The target was a bacterial flavodoxin-like domain-containing protein.

Target sequence: MNPVTILFGTESGNSEMVADDLCSALERSGIKGEVFGMEDYHIDDLPNQELIFIVTSTYGEGDLPETTEPFFAALTAAKPDLSSTKFAAFGLGDSSYETYNQGIGTLSAALTEYGATQLGSTGYHDASSGLDPSAVALDWLESIPVPTDA

Starting binder sequence: MKGFDAKEQAFFARKLAEFKQSPYYQIVRAQYEKLVAVLNNDDATLKDVKAAQIKLYKLIRKYRGQ

This is the structural model for those sequences.
Amino acid sequence: MNPVTILFGTESGNSEMVADDLCSALERSGIKGEVFGMEDYHIDDLPNQELIFIVTSTYGEGDLPETTEPFFAALTAAKPDLSSTKFAAFGLGDSSYETYNQGIGTLSAALTEYGATQLGSTGYHDASSGLDPSAVALDWLESIPVPTDA
Amino acid sequence: MKGFDAKEQAFFARKLAEFKQSPYYQIVRAQYEKLVAVLNNDDATLKDVKAAQIKLYKLIRKYRGQ
Repeated sequence: MNPVTILFGTESGNSEMVADDLCSALERSGIKGEVFGMEDYHIDDLPNQELIFIVTSTYGEGDLPETTEPFFAALTAAKPDLSSTKFAAFGLGDSSYETYNQGIGTLSAALTEYGATQLGSTGYHDASSGLDPSAVALDWLESIPVPTDA
Repeated sequence: MKGFDAKEQAFFARKLAEFKQSPYYQIVRAQYEKLVAVLNNDDATLKDVKAAQIKLYKLIRKYRGQ
């Protein structure tokens, strides 16, 4: 019924590529989706969303991508009531770093603190694996109980 | 081998094609060609590839426009 909002944070473009492919897969299943860069998304719209996907990467010492940081700052400043919002989370990282996937974890913890419910488990792509990030994300999506009759 | 595969190549090729009529095409293409050169350099590391990729994506974001 309402479109699923897919938010990506990326410095390299890979999270955008994954978000686009997730959106296409949802639409092939009859679920409308809209993709936004986190830097372009207005935090005040977040409580209106029934289901969101967050897709972000982690680089270096666990820093959020440049496009993700403004979204996280706005989220923690506003502290919105997300008790009516569900989310699914997918992280892109590299297991050779101790801070592997800290970025998606940071966002997920904040959403949960403000009342959002996570659907399924966090999905992960590991750059050290050599696997295609979109293929991993699409397999992970099959495990997410996306509402189809709301 | 360096974490840059056919899907990533296709993604960036599509982004570059959006600039073919833009006055910024040469700037974006020049950075795309630097990424290709890094991919073809046997001494380049995964960090070298990611650095070039990040630079390219930043230019795409800066100049893509509406």

All structures and binding outcomes described here came from computation, and none was measured in an experiment.

The first trial made the mutations E8M and F11A, and the variant ranked far lower than the start, which remained the working design. In the binder's first helix, Glu8 had rested against the target's Met17, while Phe11 had covered the target's Gly13, Glu16 and Met17. The variant could not be placed reliably on the target. Cutting an aromatic ring down to a methyl group plausibly left that patch uncovered, although either mutation could have contributed.

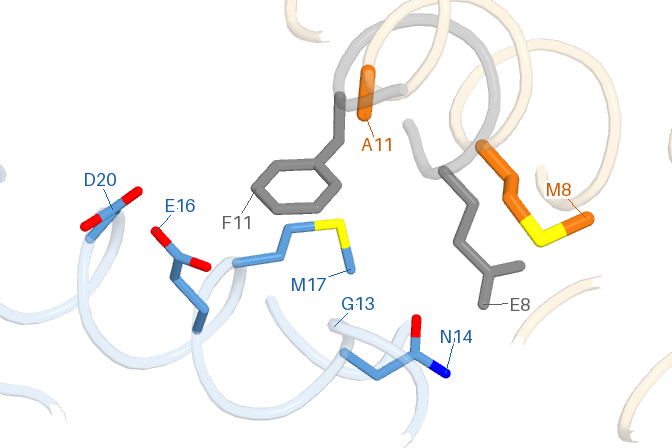
F11A and E8M, overlaid on the earlier pose, with old side chains in gray, new ones in orange and target residues, including Gly13, Glu16 and Met17, in blue. Dashes in these pictures mark polar contacts in a single prediction; the text follows the consensus of the predictions, so the two can differ.

Trial 2 combined F11N with R61L and was predicted to bind far more weakly. Asparagine offered a small polar group in place of the Phe11 ring. Leucine removed the charge of Arg61, in the binder's third helix, which had formed a salt bridge with target Glu39 and leaned on target Thr67. No dependable binding arrangement emerged, perhaps because both helices had lost an anchor.

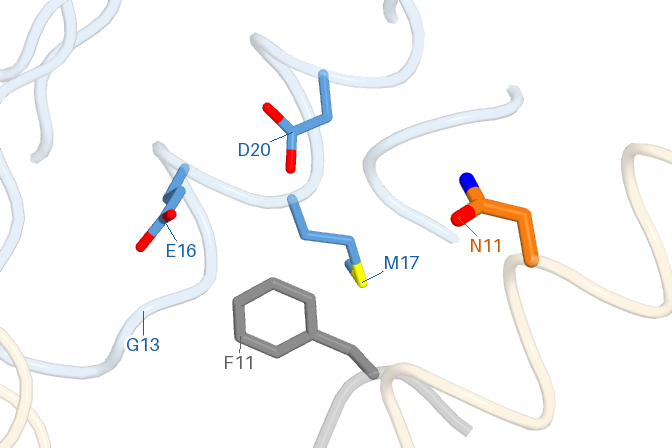
F11N, overlaid on the earlier pose, near target Gly13, Glu16 and Met17.

With F11Y and F12W, trial 3 ranked worse than the working design. Tyrosine kept the ring at binder position 11 but added a hydroxyl, and tryptophan enlarged Phe12, which had only grazed target Ser12. The extra bulk may have fitted poorly, but the modelled complex was too uncertain to show this.

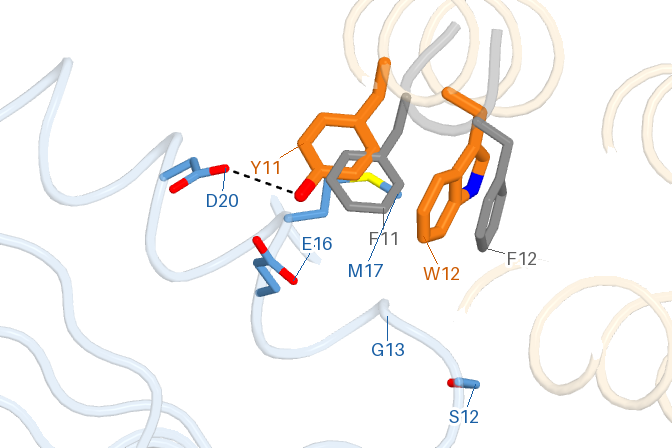
F11Y and F12W beside target Ser12, Gly13, Glu16 and Met17.

Trial 4, carrying D5N and F12P, was far inferior by the score. Binder Asp5 had sat close to the similarly charged target Asp132, so a neutral asparagine might have eased repulsion. Proline, however, lacks the backbone hydrogen that helps hold a helix together. The variant had no well-defined placement, and distortion of the first helix next to Phe11 was a plausible cause.

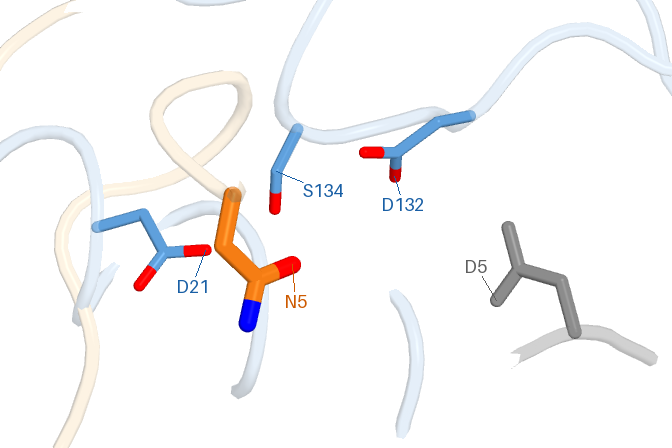
D5N, overlaid on the earlier pose, near target Asp21, Asp132 and Ser134.

In trial 5, K7R and F11Y gave a binder predicted to bind much worse. Its Lys7, in the first helix, had formed a salt bridge with target Asp132. Arginine preserved that positive charge, just as tyrosine preserved the ring at position 11, yet the complex could no longer be modelled with confidence. Exact side-chain shape or polarity apparently mattered at one or both sites.

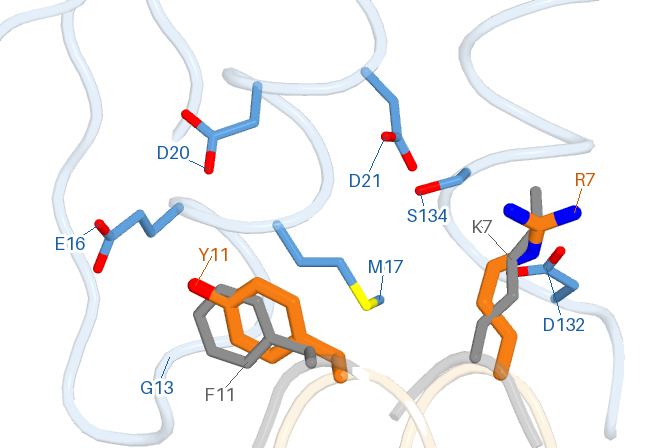
F11Y and K7R, overlaid on the earlier pose, near target Glu16, Met17, Asp21 and Asp132.

Trial 6 introduced Q53R and Y57W and ranked lower. In the binder's third helix, Gln53 had hydrogen-bonded to the target's Ser12 backbone and Asn14. Binder Tyr57 had lain along the target loop from Thr10 to Gly13 and hydrogen-bonded to target Glu16. The new contacts were uncertain, but both replacements were larger and carried their hydrogen-bonding groups in different places, which may have spoiled the match.

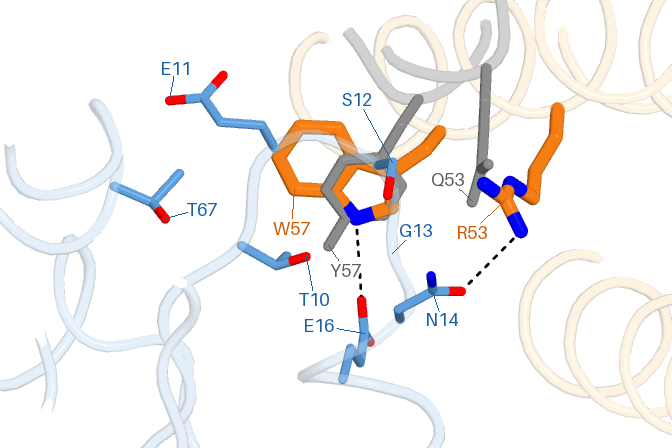
Y57W and Q53R beside target Thr10 through Asn14 and Glu16.

The pair F19Q and K50E, in trial 7, was predicted to bind far more weakly. Binder Phe19, in the first helix, had made no lasting contact with the target, and Lys50, in the third, had only brushed target Asn14. Those contacts did not explain why the variant lacked a reliable placement. One possibility was that Phe19 supported the binder's own fold.

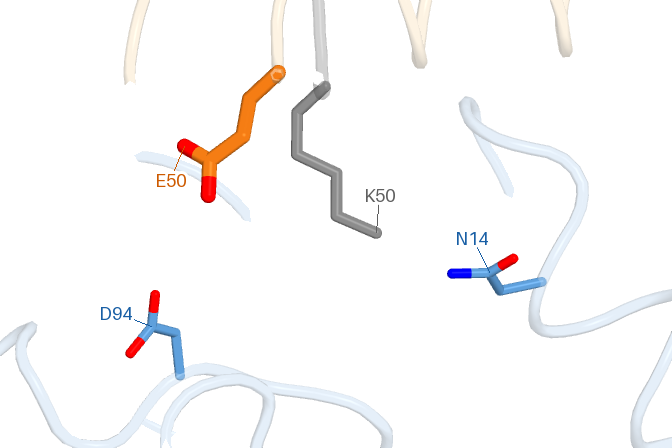
K50E, overlaid on the earlier pose, near target Asn14 and Asp94.

Trial 8 paired D5R with K50E, was predicted to bind more tightly, and became the working design. Neither new side chain held a steady contact with the target. However, binder Asp5 was no longer there to repel target Asp132, and binder Lys47 gained a hydrogen bond to target Tyr97. Either effect could have helped. Since K50E was tolerated here, F19Q became the likelier cause of the previous loss.

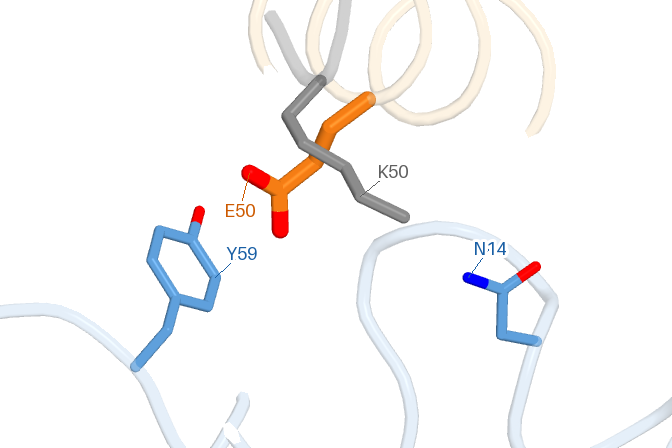
K50E beside target Asn14 and Tyr59.

Trial 9 applied F4H and E50A to this new working design and ranked far worse. Phe4, in the binder's first helix, had rested on target Asp132 and Pro133, whereas binder Glu50 had no regular partner on the target. The variant gave no trustworthy pose, so altered packing at position 4 could not be separated from an indirect effect at position 50.

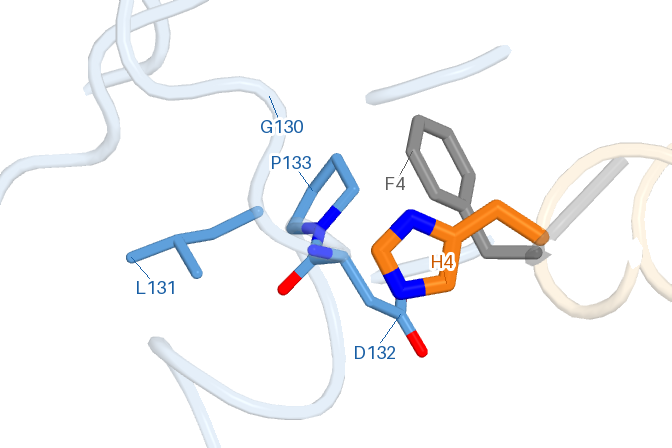
F4H, overlaid on the earlier pose, near target Gly130 through Pro133.

The single mutation M1S, in trial 10, was superior by the score and was carried forward. It put a small polar side chain in the loop at the binder's amino terminus. Neither methionine nor serine engaged the target consistently, so the contacts left this gain unexplained.

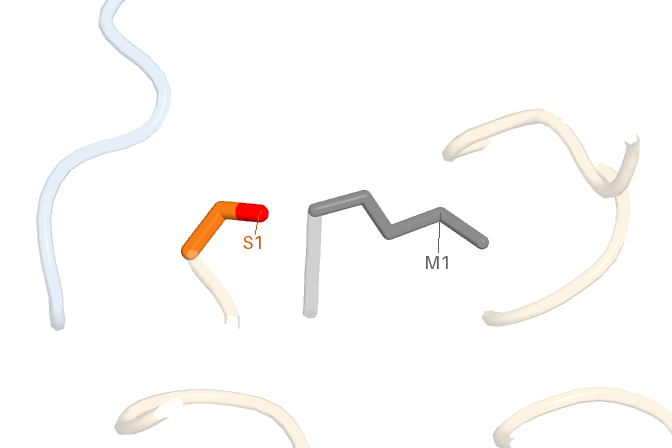
M1S, with no target residue near enough to be drawn.

Trial 11 made Y57H and R61G and was predicted to bind much worse than the working design. Binder His57 still lay against target Glu11, Ser12 and Gly13, but lacked tyrosine's contact with Thr10 and its hydrogen bond to Glu16. Binder Arg61 had bridged to target Glu39 and Glu66 and touched Thr67, and glycine kept none of this. The shorter reach, the lost charge and glycine's tendency to loosen helices may all have contributed.

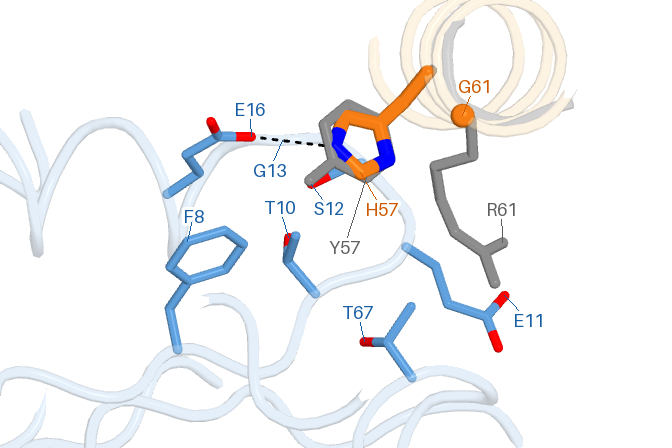
Y57H and R61G beside target Thr10 through Gly13, Glu16 and Thr67.

In trial 12, Q21N and E33D ranked far lower. Each shortened a binder side chain by one carbon, at Gln21 in a loop and Glu33 in the second helix. Neither residue had been in steady contact with the target, yet the variant's placement became uncertain. The interface contacts offered no explanation.

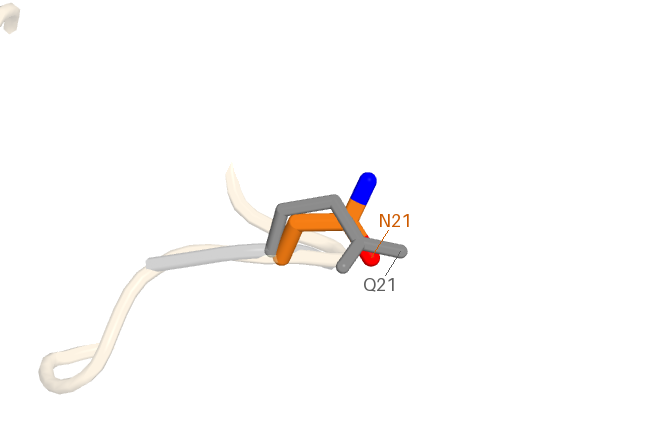
Q21N, overlaid on the earlier pose, with no target residue near enough to be drawn.

F11D and Y57Q made trial 13 far inferior by the score. The binder lost the rings that had covered the target's Gly13, Glu16 and Met17 and the adjoining Thr10 and Ser12, and no convincing complex was predicted. Besides giving up that packing surface, aspartate at position 11 would probably have brought a negative charge close to target Glu16.

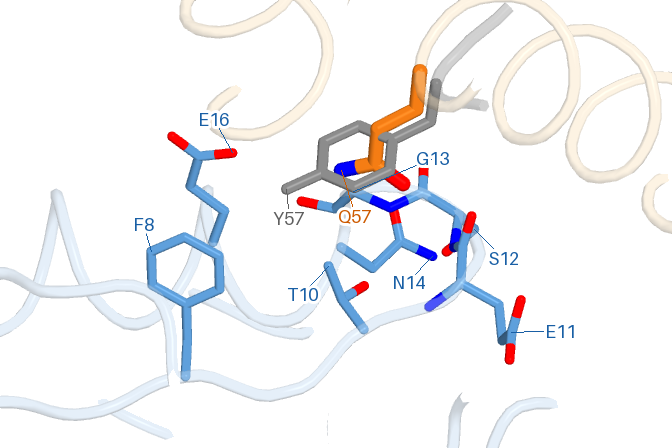
Y57Q, overlaid on the earlier pose, near target Thr10 through Asn14 and Glu16.

Trial 14 tested I54S and K58V, which were together predicted to bind far more weakly. In the binder's third helix, Ile54 had fitted against target Glu11 and Ser12, but serine reached only Ser12. Binder Lys58 had skimmed target Glu11 and Glu66, while valine found no steady partner. Elsewhere, binder Phe11 lost its contact with target Gly13. Thinner packing and the removal of a positive charge near acidic residues were both reasonable explanations.

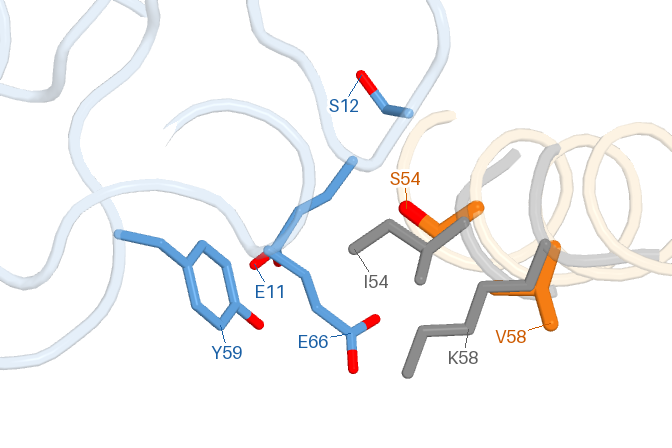
I54S and K58V beside target Glu11, Ser12, Tyr59 and Glu66.

Trial 15, with Y57S and R61H, ranked much worse. Binder Ser57 hydrogen-bonded to the backbone of target Glu11 and touched Ser12, while binder His61 met target Phe8 and hydrogen-bonded to Glu39. Binder Lys15 also gained packing against target Glu16 and a salt bridge with Asp20. These new interactions apparently could not replace tyrosine's broad coverage of the loop and arginine's salt bridges.

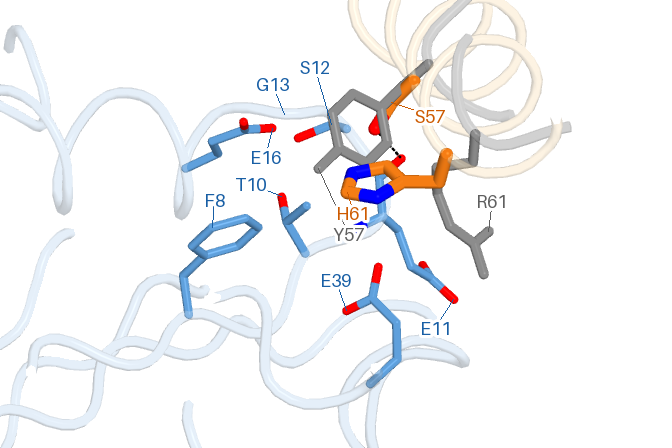
Y57S and R61H beside target Phe8, Glu11, Ser12, Glu16 and Glu39.

In trial 16, the combination of F11Y and Q53F was predicted to bind far worse. Binder Tyr11 stayed on target Glu16 and Met17 and hydrogen-bonded to Asp20, but left Gly13, which binder Phe12 now touched. Binder Phe53 still met target Ser12 but could not make glutamine's hydrogen bonds. Farther away, binder Arg61 lost its salt bridge with target Glu66, and binder Arg64 switched from target Glu39 and Asp40 to Glu16. This suggested that the cost included both lost hydrogen bonds and a wider shift of the interface.

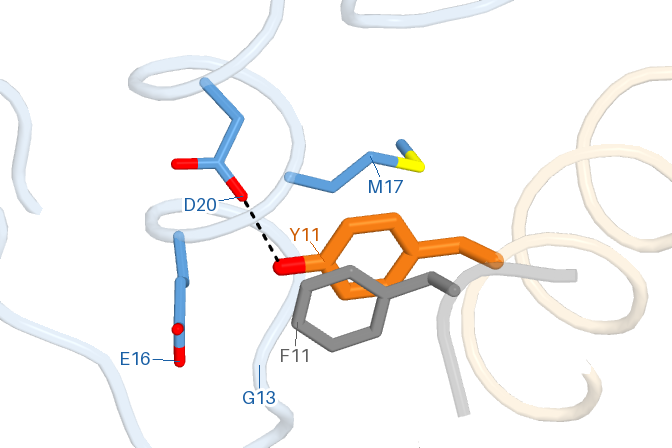
F11Y beside target Gly13, Glu16, Met17 and Asp20.

Trial 17 brought together F4H and E8I, ranked higher, and became the working design. Binder His4 kept phenylalanine's contact with target Pro133, though not with Asp132. Binder Glu8 had been only in marginal contact with target Asn14 and Met17, whereas isoleucine settled against Met17. A hydrophobic side chain suits methionine, and removing a carboxylate may also have helped on this acidic surface, but neither mutation was tested alone. The tolerance of histidine here pointed toward E50A as the problem in trial 9.

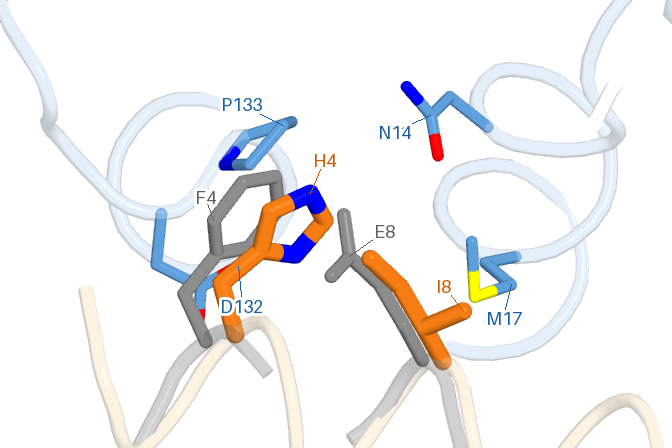
F4H and E8I beside target Asn14, Met17, Asp132 and Pro133.

Trial 18 added K15E and L46M, and the variant was predicted to bind much more weakly. Lys15, in the binder's first helix, had formed a salt bridge with target Glu16, while Leu46, in the third, had scarcely reached target Ala127. No reliable pose was obtained. Turning an attraction into a likely repulsion at position 15 was the more obvious explanation, although L46M could not be excluded.

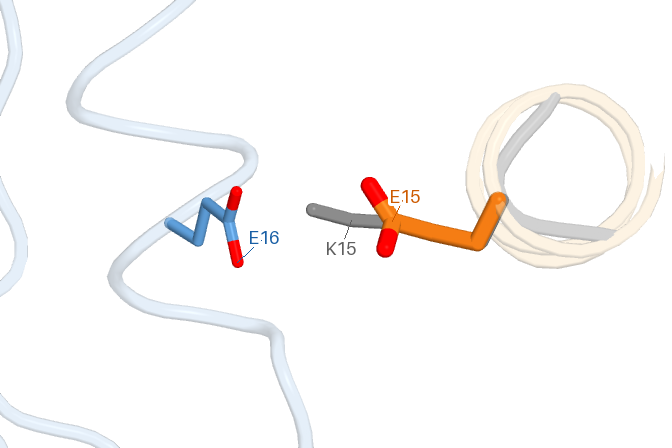
K15E, overlaid on the earlier pose, near target Glu16.

The best design overall was that of trial 17, which carried M1S, F4H, D5R, E8I and K50E. It ranked far higher than the start, and its interface was predicted with confidence.

Final binder sequence: SKGHRAKIQAFFARKLAEFKQSPYYQIVRAQYEKLVAVLNNDDATLKDVEAAQIKLYKLIRKYRGQ

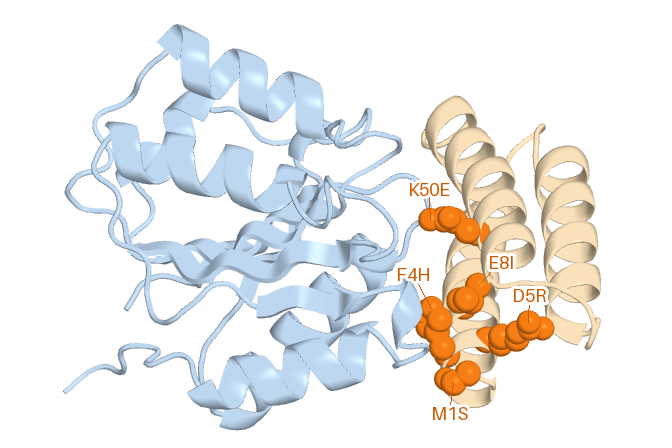
The whole final complex, with the target in pale blue, the binder in pale orange and the side chains that differ from the start as orange spheres.

Taken together, the predictions favored a binder that covered the target's Thr10 to Gly13 loop and nearby Met17, with positive charges facing the surrounding acidic residues. On the binder's first helix, this meant phenylalanine at position 11 against target Glu16 and Met17, a hydrophobic isoleucine at 8 against Met17, and a ring such as histidine at 4 against Pro133. On the third helix, it meant glutamine at 53 for hydrogen bonds to target Ser12 and Asn14, isoleucine at 54 against Glu11, Ser12 and Tyr59, and tyrosine at 57 to span the loop and reach Glu16. Around this core, binder Lys7 paired with target Asp21 and Asp132, Lys15 with target Glu16, Arg61 with target Glu39 and Glu66, and Arg64 with target Glu39 and Asp40.

The predictions disfavored variants with smaller side chains at binder positions 11, 54, 57 or 61, bulkier ones at 11, 53 or 57, an acidic residue at 5, 11 or 15, or proline within the first helix. Most of that evidence came from paired mutations, so it applied more firmly to the combinations than to any one residue. Even conservative mutations away from the interface could not be assumed harmless.